# Nanobody variants against a sulfur carrier protein

The target is a sulfur carrier protein from Bacillota: MIKVIIAVDENQKTFQTNFKDMTILELADELGIHKNTIGAVLVDGVPKKLHEKIRDNTEIYVLPILSGG

The starting nanobody, numbered sequentially along its chain: EVQLLESGGGEVQPGGSLRLSCAASGFTVSSRYMSWYRQAPGKQREWVSTISRRGTTMYAESVKGRFTISRDNAKNTLYLQMSSLRAEDTAVYYCATTEGGYGLVFYEDNYDYWGQGTLVTVKP

All structures and binding effects here are computed predictions, not measurements.

1. Y33K+T56Y makes for a binder predicted to be about as good as the start. In CDR1, Tyr33 hydrogen-bonds to the backbone of target Asp29 and Glu30, while Lys33 finds no lasting partner. In CDR2, Tyr56 gives up threonine's hydrogen bond to target Glu30 but still rests against it and reaches Met22. The added packing may offset the lost bonds. The start remains the running best.

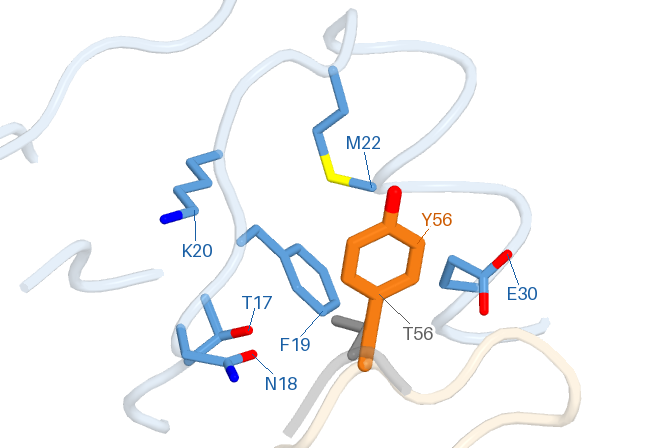
T56Y, with the old side chain gray, the new one orange and target residues, including Met22 and Glu30, blue. These views use one predicted model apiece and draw its polar contacts as dashes; the text counts only contacts that most of the models share.

2. With V105R+F106L, predicted binding holds steady versus the running best. In CDR3, Val105 touches target Leu31 and shares a backbone hydrogen bond with it, while Phe106 lies against target Ile6, Val8, Lys13 and Phe15. The variant cannot be placed reliably, so contacts do not explain the tie. Neither mutation is kept.

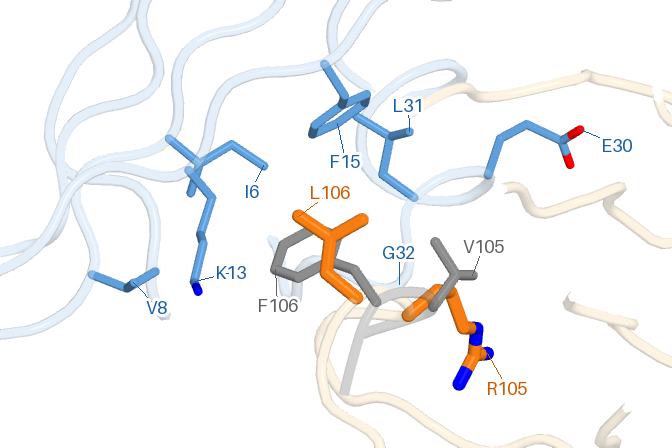
V105R+F106L beside target Ile6, Val8, Lys13, Phe15 and Leu31.

3. Set against the running best, Y33F+T56S is predicted to bind worse. Phe33 lacks the hydroxyl that bonds to the target backbone, and Ser56 lacks a methyl group that may help threonine pack against target Glu30. Either loss could matter, though the new pose is uncertain.

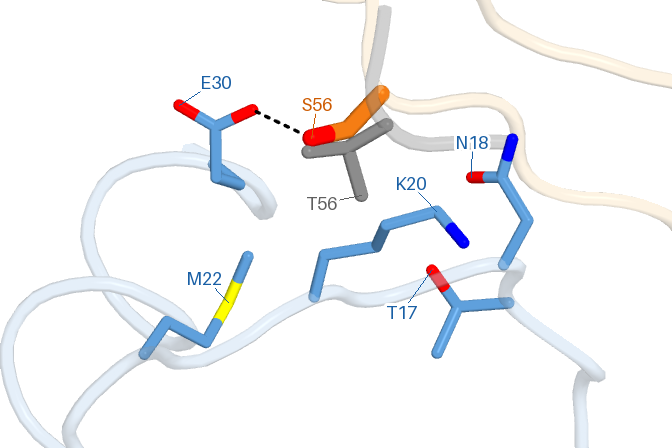
T56S near target Asn18, Met22 and Glu30.

4. Predicted binding after R54F+M58Q is reduced. Binder Arg54 forms a salt bridge with target Glu30, which phenylalanine cannot do. Binder Met58 leans on target Leu31, a greasy neighbor that probably suits polar glutamine less well. No dependable structure shows which matters more.

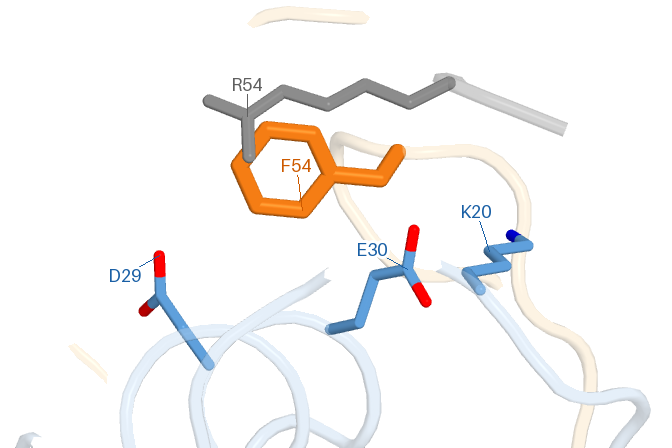
R54F with target Lys20, Asp29 and Glu30.

5. Relative to the running best, Y59N+Y107I is expected to bind about the same and is not carried forward. Asn59 in CDR2 keeps tyrosine's backbone hydrogen bond to target Gln16, a bond that needs no ring. In CDR3, residue 107 moves from target Val8 to Asn11. Among other shifts, binder Arg53 gains a salt bridge to target Asp29, and binder Phe106 leaves target Phe15.

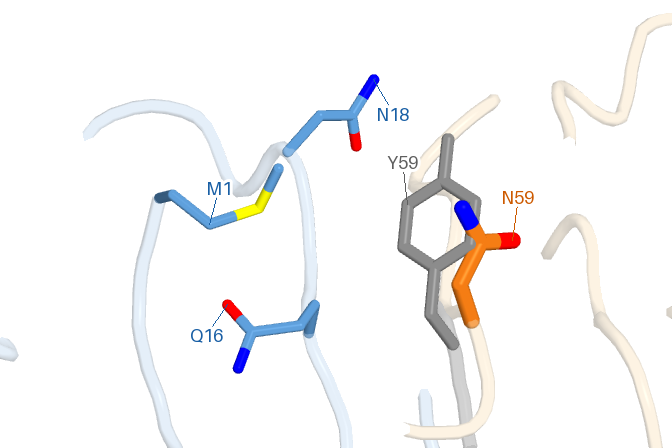
Y59N beside target Met1, Gln16 and Asn18.

6. S52I+T56I makes for a worse predicted binder. Ser52 and Thr56 in CDR2 both hydrogen-bond to target Glu30. The variant's placement is unclear, but swapping two hydroxyl-bearing side chains for hydrocarbon plausibly leaves that carboxylate crowded and short of partners.

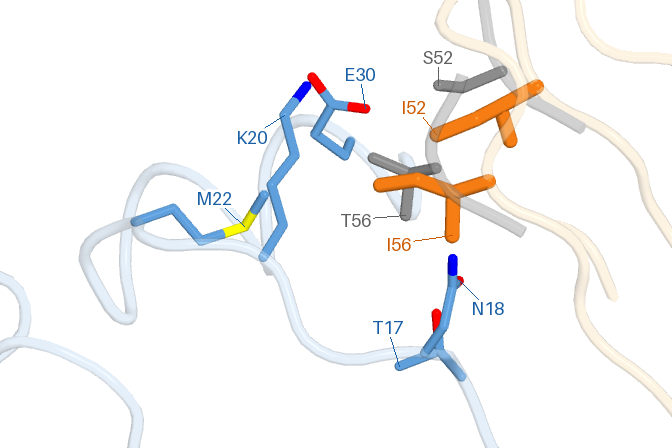
S52I+T56I near target Met22 and Glu30.

7. With L104I+V105P, computed binding deteriorates versus the running best. Binder Leu104 rests on target Ile33, and isoleucine branches differently. Proline lacks an amide hydrogen and restricts the loop, so it may disrupt the backbone bond from position 105 to target Leu31. No clear pose confirms this.

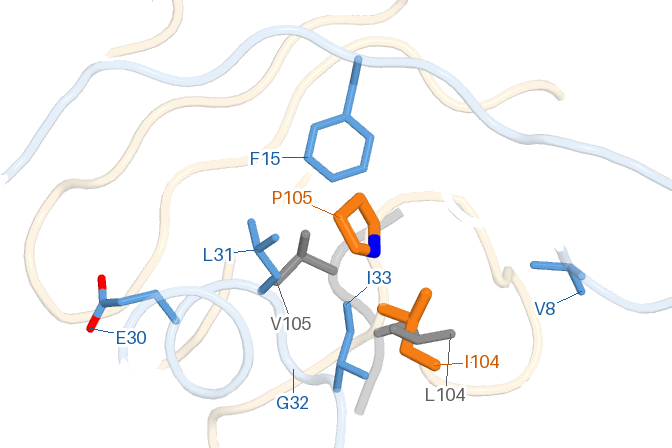
L104I+V105P with target Phe15, Leu31 and Ile33.

8. Compared with the running best, Y59T+Y102K comes out equivalent in predicted binding. Thr59 preserves the backbone bond to target Gln16, again suggesting that the ring is dispensable here. At position 102 in CDR3, neither tyrosine nor lysine holds a steady contact. The start stays in place.

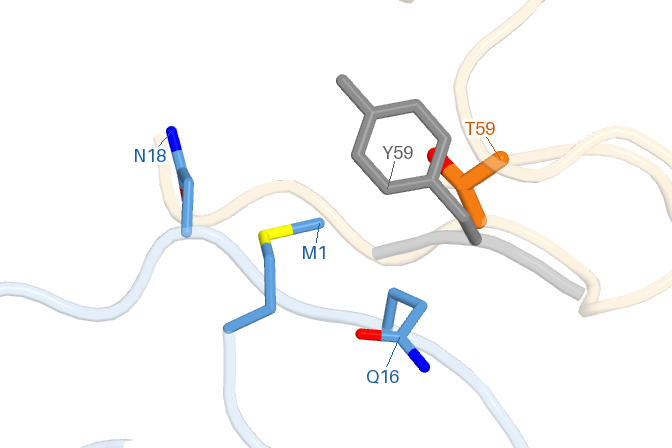
Y59T near target Met1, Gln16 and Asn18.

9. Modelled binding after M58D+Y59N is reduced. The pose is uncertain, but Asn59 is tolerated in design 5, so suspicion falls on Asp58. It puts a charge where methionine meets the target's hydrophobic Leu31.

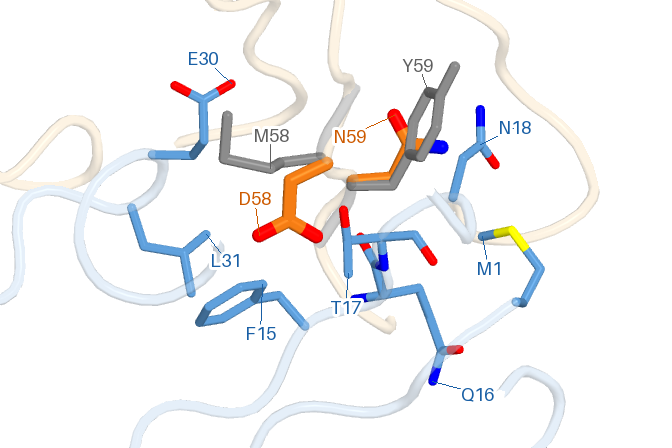
M58D+Y59N laid onto the earlier design's pose, with target Phe15, Gln16 and Leu31.

10. Relative to the running best, L104G+V105G is expected to bind worse. Glycines remove the side chains that meet target Ile33 and Leu31, and probably loosen CDR3 as well. The variant has no well-defined position on the target.

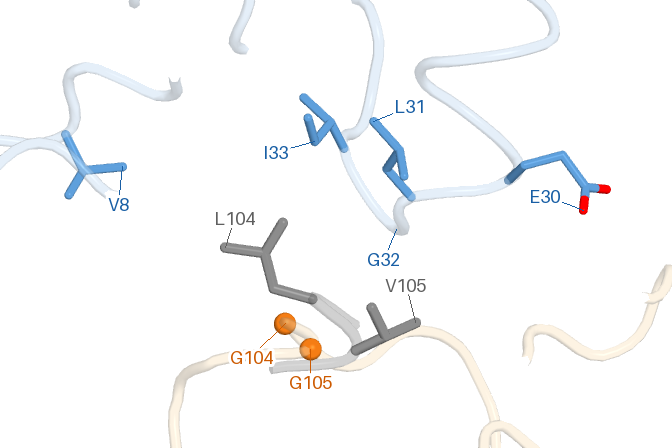
L104G+V105G beside target Leu31, Gly32 and Ile33.

11. Y33D+R54E makes for a weaker binder in the predictions. The original tyrosine bonds to the backbone of target Asp29 and Glu30, and the arginine pairs with the latter's charge. Two new acids would likely be repelled by this acidic stretch of helix, although their arrangement is unresolved.

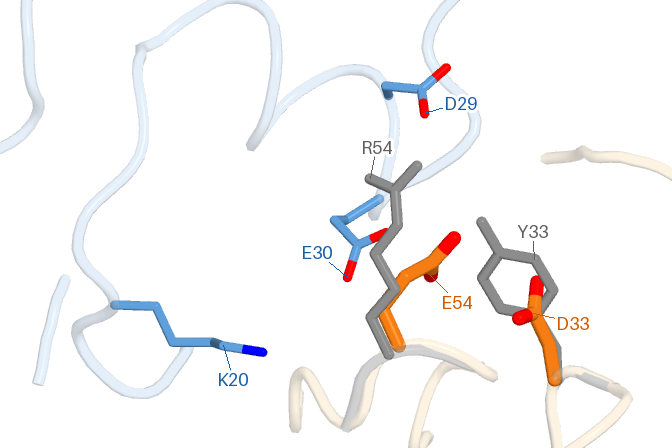
Y33D+R54E laid onto the earlier design's pose, with target Lys20, Asp29 and Glu30.

12. With T57L+F106H, predicted binding improves greatly over the running best. Leu57 in CDR2 keeps the backbone pairing with target Asn18 and now packs against it, while losing a bond to target Thr17. The smaller, more polar His106 lets go of target Ile6 and Val8 but retains Lys13 and Phe15. Binder Trp47, Met58 and Tyr59 also gain contacts with target Lys13, Thr17 and Met1, respectively. This suggests a closer overall fit, though neither mutation can be credited alone. Both enter the new running best.

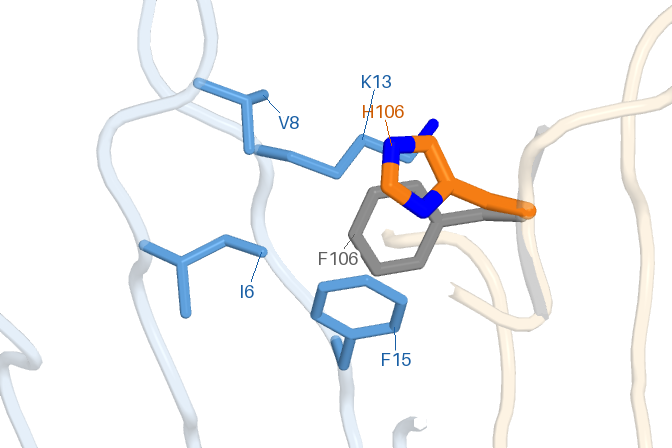
F106H among target Ile6, Val8, Lys13 and Phe15.

13. Set against the running best, Y102T+H106D is predicted to bind better. In design 12, binder Tyr102 has come into contact with target Asp29, Gly32, Ile33 and His34. Thr102 trades all that for a backbone hydrogen bond to His34. Asp106 keeps histidine's packing partners and adds a salt bridge to target Lys13, which now touches binder Leu104 instead of Trp47. The charge pairing or the slimmer residue 102 may help, and both mutations are carried forward.

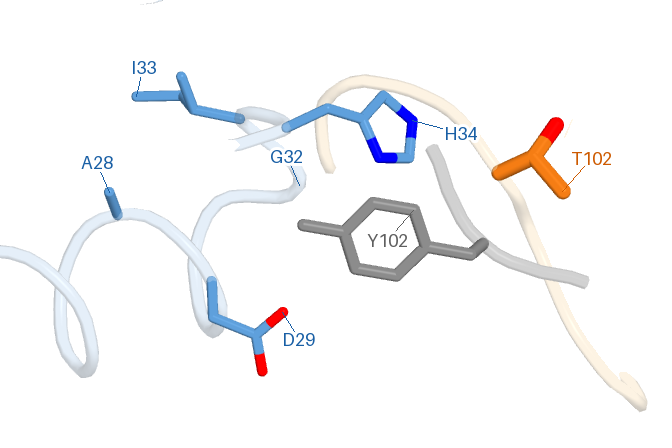
Y102T near target Asp29, Gly32, Ile33 and His34.

14. Predicted binding after T102Y+V105R is sharply reduced. Tyr102 replaces the threonine bonded to target His34, and Arg105 brings a long, charged side chain to where valine sits against target Phe15 and Leu31. That looks a poor match, yet design 2 carries Arg105 with no net penalty. Its cost may depend on the surrounding loop, and without a trustworthy pose the cause stays open.

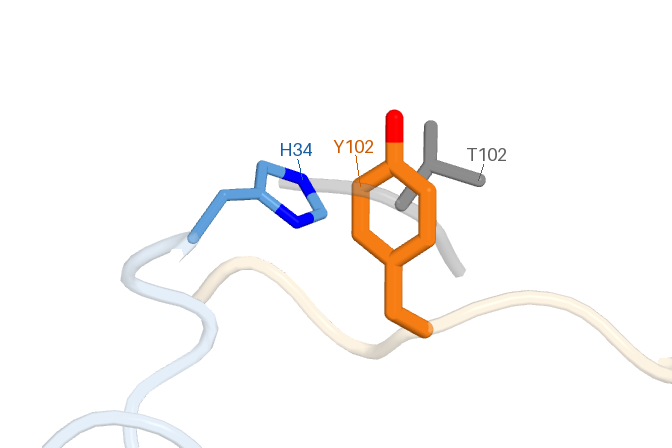
T102Y laid onto the earlier design's pose, beside target His34.

15. Relative to the running best, Y59L+V105Y is expected to bind far worse. Leu59 loses touch with target Met1 but keeps the backbone bond to Gln16. Tyr105 loses valine's whole hold on target Phe15 and Leu31, and binder Thr102 and Asp106 come away from target His34 and Phe15, respectively. The likeliest reading is that the bulky ring dislodges CDR3, though Leu59 may contribute.

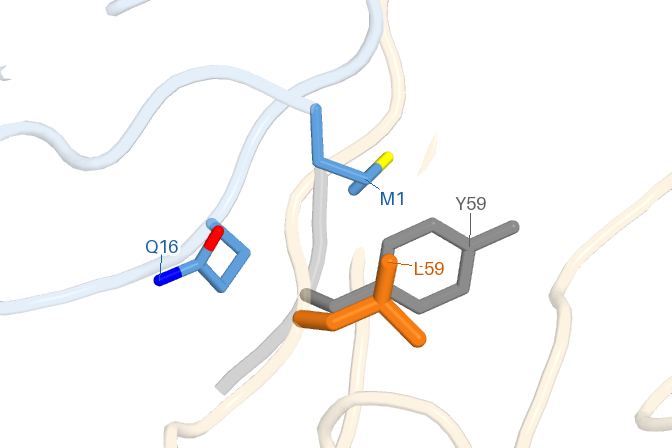
Y59L with target Met1 and Gln16.

16. M58I+D106H makes for a better predicted binder and becomes the running best. Branched, hydrophobic Ile58 keeps methionine's contacts with target Thr17 and Leu31 and adds Phe15. His106 gives up the salt bridge but stays against target Lys13 and Phe15, while binder Leu104 shifts from target Lys13 to Phe15 and Ile33. Fuller hydrophobic packing may explain the gain, and the salt bridge appears optional.

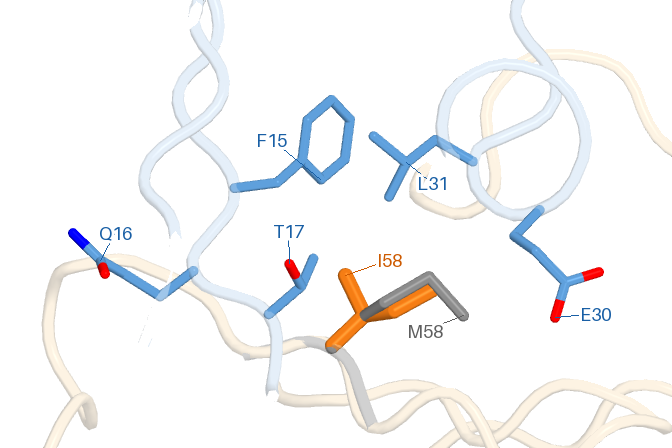
M58I beside target Phe15, Thr17 and Leu31.

Design 16 is the best overall. It differs from the start by T57L+M58I+Y102T+F106H and is predicted to bind far better, with a confidently modelled interface.

Its sequence: EVQLLESGGGEVQPGGSLRLSCAASGFTVSSRYMSWYRQAPGKQREWVSTISRRGTLIYAESVKGRFTISRDNAKNTLYLQMSSLRAEDTAVYYCATTEGGTGLVHYEDNYDYWGQGTLVTVKP

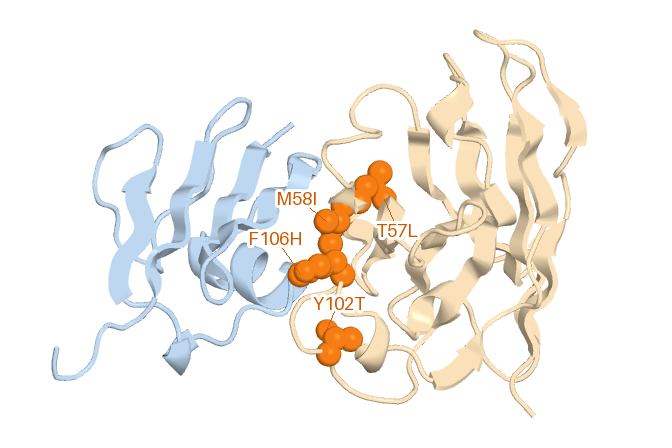
The final complex, with the target pale blue, the binder pale orange and side chains that differ from the start as orange spheres.

The predictions favor a binder that meets target Glu30 with hydrogen-bond donors, here Tyr33, Ser52 and Thr56, with Arg54 alongside. They also favor covering target Phe15, Leu31 and Ile33 with aliphatic side chains, here Ile58, Leu104 and Val105. Binder positions 57 and 59 hold target Asn18 and Gln16 through the backbone. Leucine occupies 57 in all the leading designs, while 59 accepts smaller polar residues in the starting background. Histidine or aspartate at binder 106 suits target Lys13 and Phe15, and the framework adds support through Trp47, Glu61 and Lys64.

The predictions argue against acids facing target Asp29 and Glu30, hydrophobic replacements for both binder Ser52 and Thr56, and polar residues at 58. They also disfavor paired glycines at 104 and 105, and proline or tyrosine at 105, where arginine is risky too. Because every mutation comes with a partner, these preferences are inferred from combinations.